Redesigning an antibody Fv against UPF0102 protein CMC80_04745

The target is UPF0102 protein CMC80_04745 from a Flavobacteriaceae bacterium; the sequence used may be one domain of it. The binder is an antibody Fv, with a heavy variable chain (HC) and a light variable chain (LC). Nothing here is measured: the structures are modelled, and each variant is called better or worse by a structure prediction model's view of the interface, not by an assay. Whether any of these designs binds in reality is unknown.

Target sequence: MNTTIRGRIGEGVAAESFQKQGFIILKRNYRFGRAEVDIIAQKGNILAIVEVKRRSNTYFGDPQSFVYKKQQRSLITAANHYVNSNHLDVNVRFDVVSIVGEQPKIDIQIIENAFYPFL

Starting binder, HC then LC: VH: EVQLQQSGAELVKPGASVKLSCTASGFDIYGYPIHWVKQRPEQGLEWIGRIDLEEGEIKYDPKFQGKATITADTSSNSAYLQLSSLTSEDTAVYYCSRVTAIFTIYYWGQGTLVTVSA VL: DIQMTQSPSSLSASLGGKVTITCKASQDVDFALAWYQHKPGKGPRLLIHYDGERAPGIPSRFSGSGSGRDYSFSISNLEPEDIATYYCLQYYGLLTFGGGTKLEIK

The two are predicted to dock like this:
């Protein structure tokens, strides 16, 4: 299975997980300029801006940010454009889905509020 | 339509306390942080603090620690600003406001004038 | 706490002219810098937000730019309705306003 197919499978699993929580998937692979978002999903007034990250391993208690500062800015820029262009009145949340393992044993971890865009 | 309706003007004596209200319509305050801003005639705008009910968080500018207390009540869909130990420096218009998804304060109440008579 | 230094504190300009106001933050605010118009007896009005984007309904003669710690705001083709006090606001951290710029049109 090549990297592109594995990436699409991981995003599909992430999207299904959000749907099971009651989110509606609004957009996948959203782009604005150089900014990209893997999944945009909505439940009520919450708009989840979701980055899907495939990891080979993470130790327990890894305190590190799942999203580097440069990528945080990219996600914020894309979210701002999506919200403005669609005239949404929502509360934006930035989530990470961490995917560990290979089929058939894929582990998924959803990290809500993986970062706050501003202090 | 999003609206923030603030309580009426207050005339209070130095040393007293006052509690201002901000009632939201068109949205549930549980899901959106409510901010308070002070406007003095010649000193401009100062951010006081915010309450985020969903995250269970209240934050204040250090200048207002001990002066201001922000609370909210989801049953009345209202936020409150209490100002204690009033002095002439507290004479101002006080605004409540709400952020948009574009991450800055966008909706404003009409403001409440507080006058502290020396 | 992030301090905002707004310049100038007051301006006088002619109708149809252009003015520029600046704000410098004490640290990088990463495009989280907004500009507000405030007129007596009214609540502030958002003009410019994240990364210089105009708020809904704001005419293109209002513009904002900048990055890092340094931001500027311009009004071109000045009209009488532009008489107001203008404030920057950083919302990267705990919110802080600039000191304001009072605009008069002669």

Numbering is sequential along each chain, so it does not follow the usual antibody schemes. The site on the target combines a helical face (K69, R73, I76, T77, A79, N80, V83, N84), strand residues (N91, V92, F94) and loops (N45, L88 to V90, P117 to L119). It is chemically mixed: K69 and R73 are basic, D89 is acidic, and much of the surface between them is greasy. Each variant below is built on the incumbent, meaning the best design so far, and a swap is carried forward only when its variant replaces the incumbent.

The first variant is LC D30->T, in CDR-L1. In the starting binder, D30 forms a salt bridge with the target's R73. Versus the running best, the D30->T variant is probably the weaker binder, so the incumbent stays. The model gives no reliable placement for T30. Threonine carries no charge, so the likely cost is the lost attraction to R73.

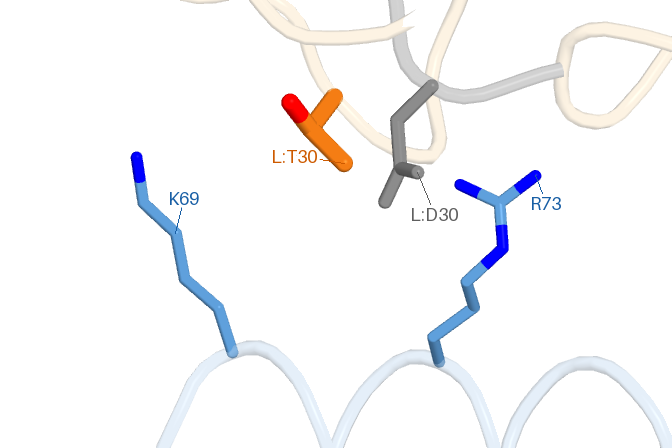
LC D30->T beside target K69 and R73, with the old side chain in gray, the new one in orange and the target's residues in blue. The close-ups each come from a single predicted structure, whose polar contacts are dashed; the description keeps to bonds found in a majority of the models.

The next variant is HC Y32->T + HC A101->E + LC Y50->A. Y32 (CDR-H1) packs on N45, V90 and N91 and hydrogen-bonds to the backbone of D89; A101 (CDR-H3) packs on V83 and V90; Y50 (CDR-L2) packs on I76, T77, N80 and F118. Were the binder to take on all three, the predicted result would be a large loss of binding. The incumbent stays. None of the new residues is placed with confidence. Two aromatic rings disappear and a charge arrives beside two valines, any of which could hurt, but the variant can't say which matters most.

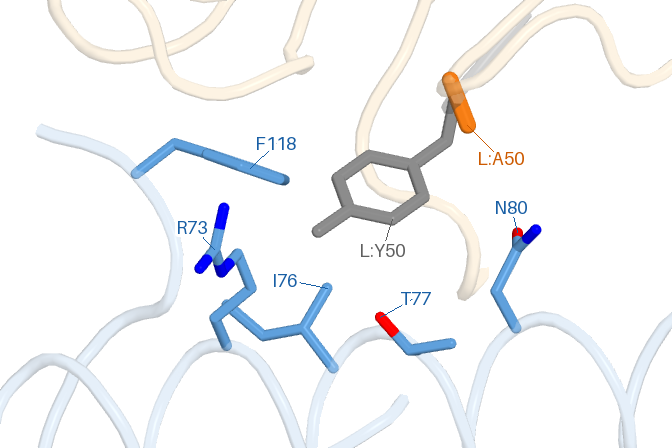
LC Y50->A laid onto the earlier design's pose, near target R73, I76, T77, N80 and F118.

LC Y92->M changes a CDR-L3 residue that hydrogen-bonds to K69, packs on F118 and pairs backbone to backbone with L119. Provided Y92->M is present, the binder's hold on the target is expected to stay about the same, and the incumbent is kept. M92 still packs on F118 and keeps the backbone pairing, but the K69 bond is gone. The retained contacts probably explain why so little changes.

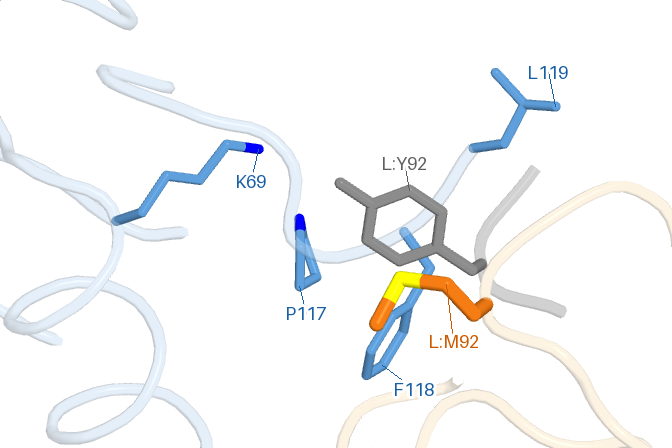
LC Y92->M with target K69, P117, F118 and L119.

HC G31->N + HC Y32->F + HC A101->S comes next. G31 makes a backbone hydrogen bond to N91, while Y32 and A101 have the contacts described above. Versus the running best, this variant is probably the stronger binder, and all three swaps are carried forward. N31 keeps the backbone bond. F32 packs on D89, V90 and N91, though it gives up the hydroxyl's bond to D89. S101 still packs on V83 and V90 and adds a hydrogen bond to the backbone of L88. That added bond may help, but the three swaps are not separated.

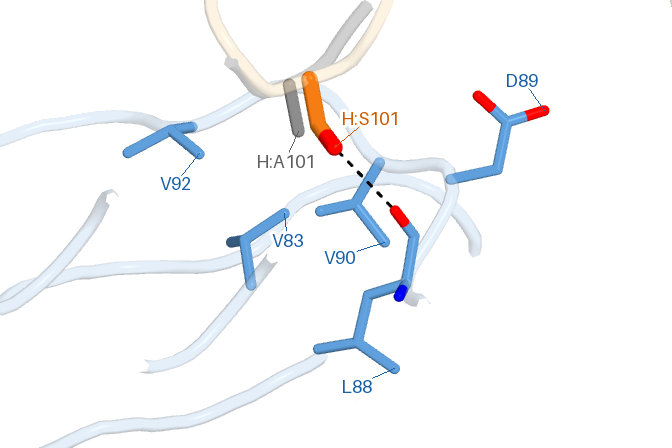
HC A101->S near target V83, L88, D89, V90 and V92.

HC R50->I + HC E54->H + HC K59->I alters three CDR-H2 residues at the rim of the interface. R50 and K59 only graze L119, and E54 only grazes N91. Were the binder to take on these swaps, the predicted result would be a large loss of binding, so the incumbent stays. The new residues have no dependable placement. Contacts this slight don't explain so large a drop.

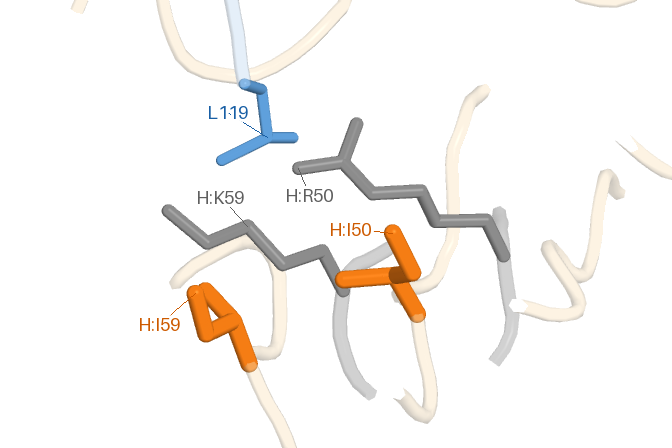
HC R50->I and HC K59->I near target L119.

HC R50->Q + LC A32->L + LC Y92->D returns to R50 and adds two light-chain positions. A32 packs on F118, as does Y92, which also keeps its backbone pairing with L119. Provided these swaps are present, the binder's predicted hold on the target will loosen by a wide margin, and the incumbent stays. Again the model does not settle on a position for the new residues. With three changes at once and no usable contacts, the cause remains open.

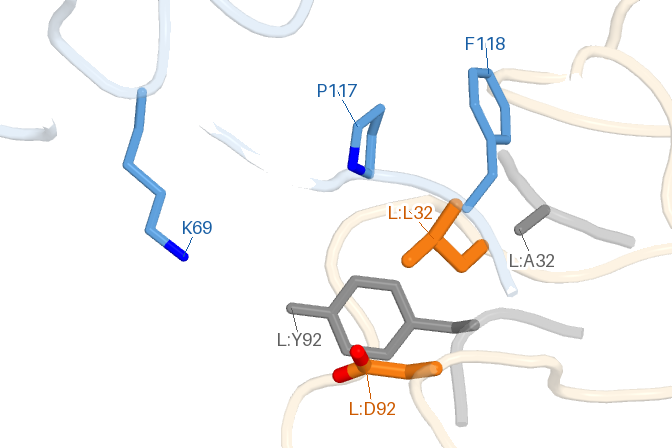
LC A32->L and LC Y92->D with target K69, P117 and F118.

HC D52->N + LC E53->L pairs two CDR-2 positions. D52 has no steady contact with the target, and E53 only brushes N80, H81 and N84. Versus the running best, this variant is probably the stronger binder, and both swaps are carried forward. N52 still touches nothing steadily, whereas L53 now packs on T77 and N80. That new packing is a plausible reason, though D52->N was not tried alone. Y92 loses its backbone pairing with L119 in this pose.

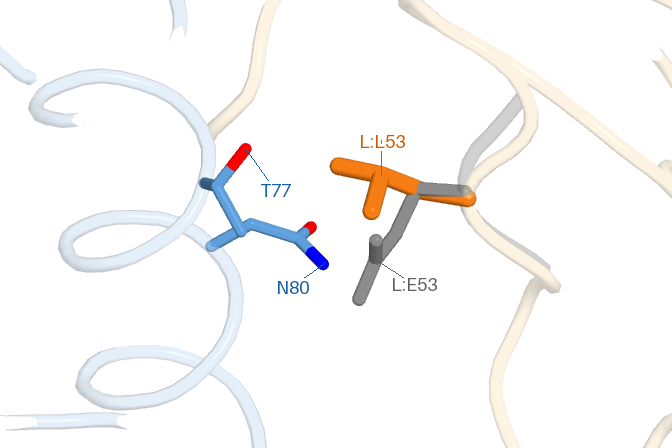
LC E53->L, with the old binder laid onto the new pose, near target T77 and N80.

HC I102->L changes one greasy CDR-H3 residue into another. I102 packs on A79, N80, V83 and V92. Were the binder to take on I102->L, the predicted result would be an improvement in binding, and the swap is carried forward. L102 keeps A79, N80 and V83 but drops V92, while LC Y92 recovers its backbone pairing with L119. Contacts are both gained and lost elsewhere, so they don't clearly explain the gain; leucine's different branching may simply fit better.

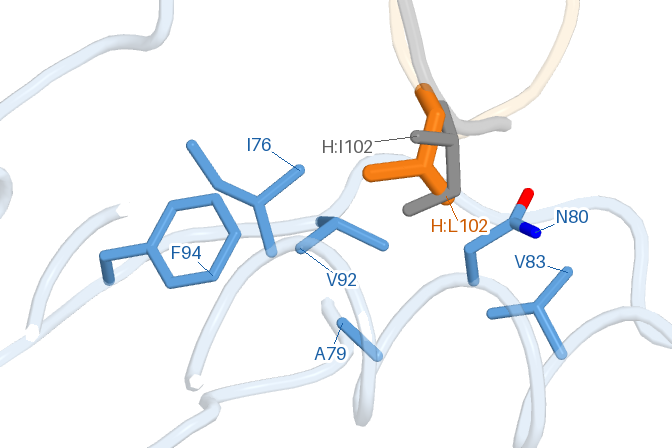
HC I102->L near target I76, A79, N80, V83, V92 and F94.

HC F103->T + HC I105->M + LC L95->S centers on F103, a CDR-H3 residue that packs on V92, P117 and F118. I105 and L95 make no steady contact. Provided these swaps are present, the binder's predicted hold on the target will loosen greatly, and the incumbent stays. T103 only grazes F118, and M105 and S95 still touch nothing steadily. Threonine is smaller than phenylalanine and has no ring, so lost packing is a likely contributor.

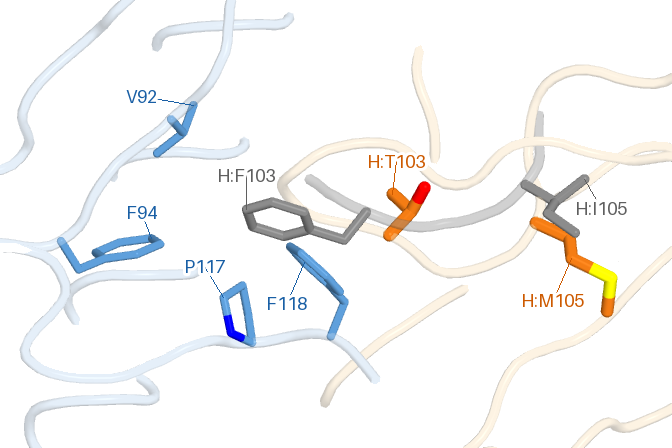
HC F103->T and HC I105->M with target V92, F94, P117 and F118.

HC I29->V + LC G52->N alters two residues without steady target contacts. Versus the running best, this variant is probably about as good a binder, and the incumbent is kept. V29 still has no steady contact, and N52 only brushes R73. Neither swap touches a main anchor, which fits the small effect.

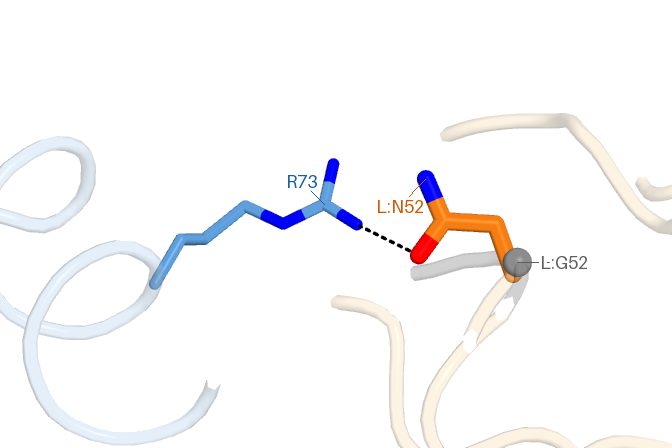
LC G52->N near target R73.

HC F103->T + LC G93->S brings back the threonine with a different partner; G93 has no steady target contact. Were the binder to take on both, the predicted result would be a loss of binding, so the incumbent stays. T103 barely reaches L119, and S93 makes no steady contact. The missing aromatic bulk at 103 is again the likelier problem.

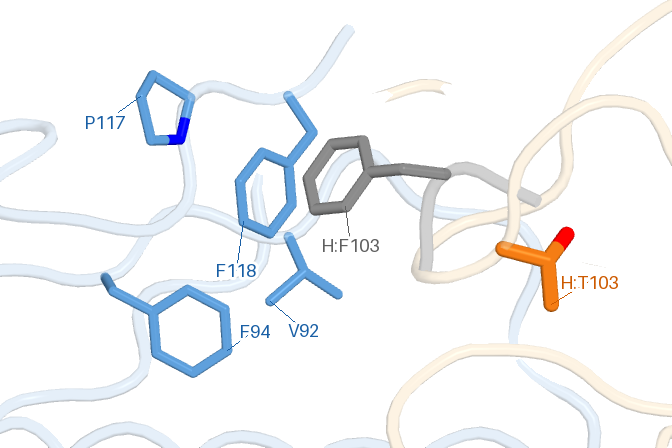
HC F103->T, from the variant that also carries LC G93->S, near target V92, F94, P117 and F118.

HC F103->T on its own isolates that swap. Provided it is present, the binder's hold on the target is predicted to loosen, and the incumbent stays. T103 only grazes Y116. S101 picks up a hydrogen bond to the backbone of V92 but no longer packs on V83 or V90. With no other change present, the loss belongs to F103->T, probably because threonine can't fill the phenylalanine's space.

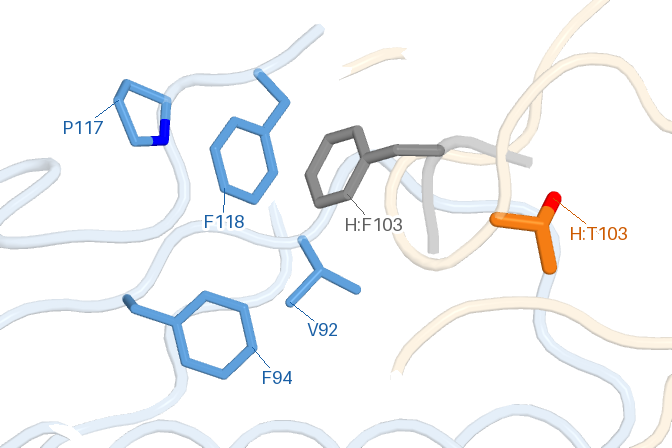
HC F103->T alone, near target V92, F94, P117 and F118.

LC Y92->R revisits the CDR-L3 tyrosine, which in the incumbent packs on F118 and L119 and pairs backbone to backbone with L119. Versus the running best, the Y92->R variant is probably an equally good binder, and the incumbent is kept. R92 makes no steady contact at all. Meanwhile HC S101 gains a backbone pairing with V92, and HC L102 shifts toward V92 and F94. These new contacts may make up for the lost ones.

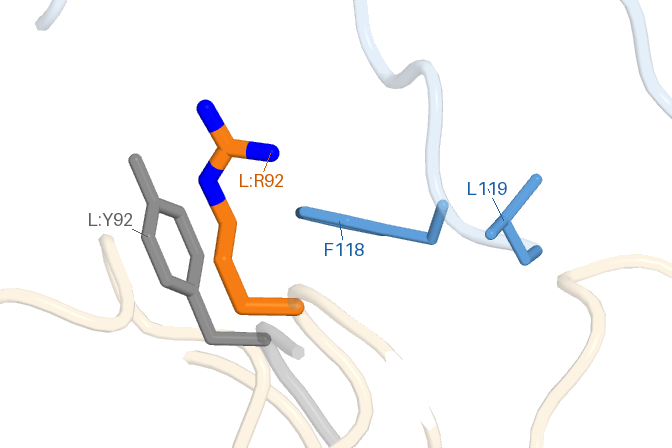
LC Y92->R near target F118 and L119.

HC L53->P + HC F103->T adds a proline in CDR-H2, where L53 has no steady contact. Were the binder to take on both, the predicted result would be a loss of binding, and the incumbent stays. Neither P53 nor T103 holds a steady contact. The loss of F103's packing is enough to account for the direction of the result, while any effect of the proline is unresolved.

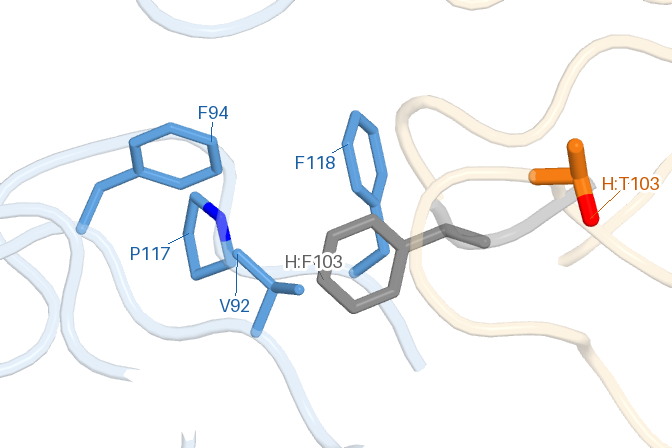
HC F103->T, from the variant that also carries HC L53->P, near target V92, F94, P117 and F118.

HC S101->N + LC Y91->N introduces two asparagines. S101 packs on V83 and V90 and hydrogen-bonds to the backbone of V90; Y91 (CDR-L3) only grazes P117 and F118. Provided both are present, the binder's predicted hold on the target will loosen by a large margin, so the incumbent stays. Yet N101 keeps its packing and gains hydrogen bonds, while N91 still only grazes the target. The contacts don't explain the drop, and the two swaps can't be told apart.

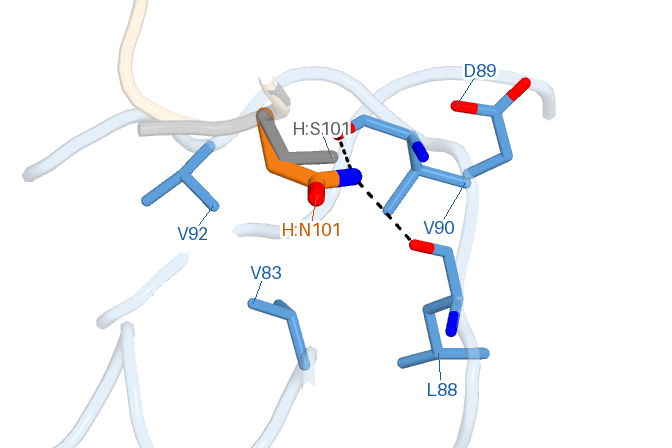
HC S101->N near target V83, L88, D89, V90 and V92.

HC R98->K + HC F103->I + LC Y92->I changes three CDR-H3 and CDR-L3 contacts. R98 forms a salt bridge with D89; F103 and Y92 pack as before. Versus the running best, this variant is probably a far weaker binder, and the incumbent stays. K98 keeps the salt bridge, but I103 and I92 make no steady contact. Lost packing is the likely reason, with the shares of the two isoleucines unknown.

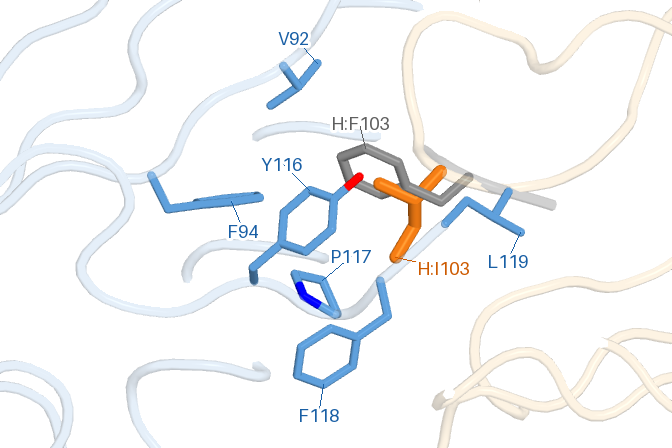
HC F103->I near target V92, F94, Y116, P117, F118 and L119.

LC D51->Q alters a CDR-L2 residue that forms a salt bridge with R73. Were the binder to take on D51->Q, the predicted result would be a large loss of binding, and the incumbent stays. Q51 hydrogen-bonds to T77 instead, and LC D30 now makes the salt bridge with R73. Even so, one of the two nearby acids is gone, and losing that charge beside a basic patch is the likely cost.

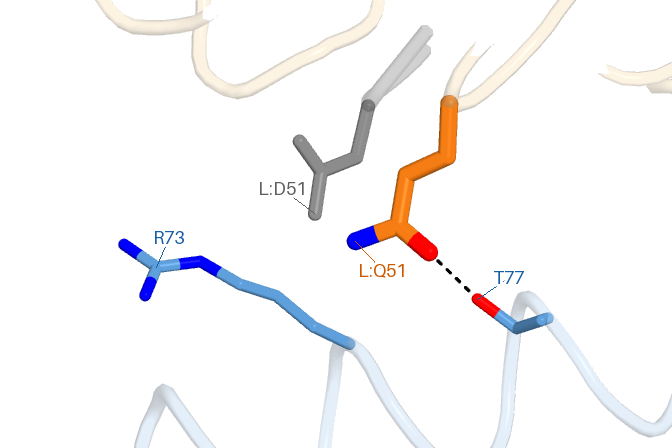
LC D51->Q near target R73 and T77.

The overall best is therefore the incumbent reached with HC I102->L. It carries HC G31->N, Y32->F, A101->S, D52->N and I102->L, plus LC E53->L, and it is predicted to bind far better than the starting binder.

Final binder, HC then LC: VH: EVQLQQSGAELVKPGASVKLSCTASGFDIYNFPIHWVKQRPEQGLEWIGRINLEEGEIKYDPKFQGKATITADTSSNSAYLQLSSLTSEDTAVYYCSRVTSLFTIYYWGQGTLVTVSA VL: DIQMTQSPSSLSASLGGKVTITCKASQDVDFALAWYQHKPGKGPRLLIHYDGLRAPGIPSRFSGSGSGRDYSFSISNLEPEDIATYYCLQYYGLLTFGGGTKLEIK

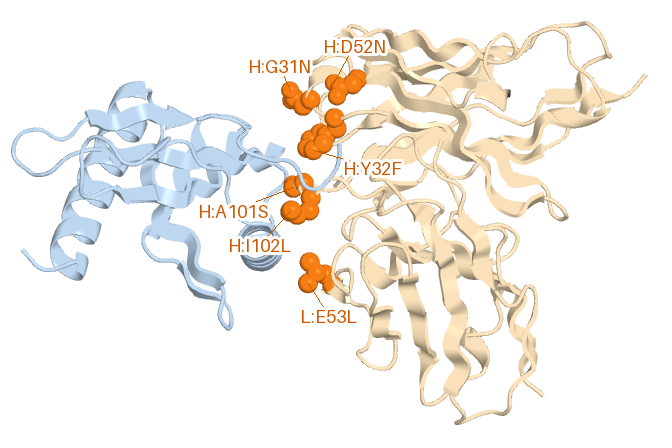
The whole final complex, with the target in pale blue, the binder in pale orange and the side chains that differ from the start as orange spheres.

What this target wants, as far as the predictions go, is a greasy, partly aromatic center flanked by charge pairs. On the light chain, they favor acids facing K69 and R73: swapping either D30 or D51 alone for an uncharged residue is costly, D51 more so. On the heavy chain, R98 faces D89 and is best left basic; lysine keeps that salt bridge, but was tried only alongside other changes.

The clearest single anchor is HC 103, which packs on V92, P117 and F118. The predictions favor phenylalanine there and disfavor threonine, while isoleucine appears only in a poor combination. Leucine is preferred to isoleucine at HC 102, against A79, N80 and V83. An aromatic residue looks sensible at HC 32 and LC 50, and a small one at HC 101, though these rest on combined swaps. Leucine at LC 53 packs well on T77 and N80, with the same caution.

LC 92 is more forgiving, since methionine and arginine each do about as well as tyrosine; aspartate and isoleucine there were seen only in poor combinations. The predictions also advise against changing HC 50, 54 and 59 together, even though those residues hardly touch the target.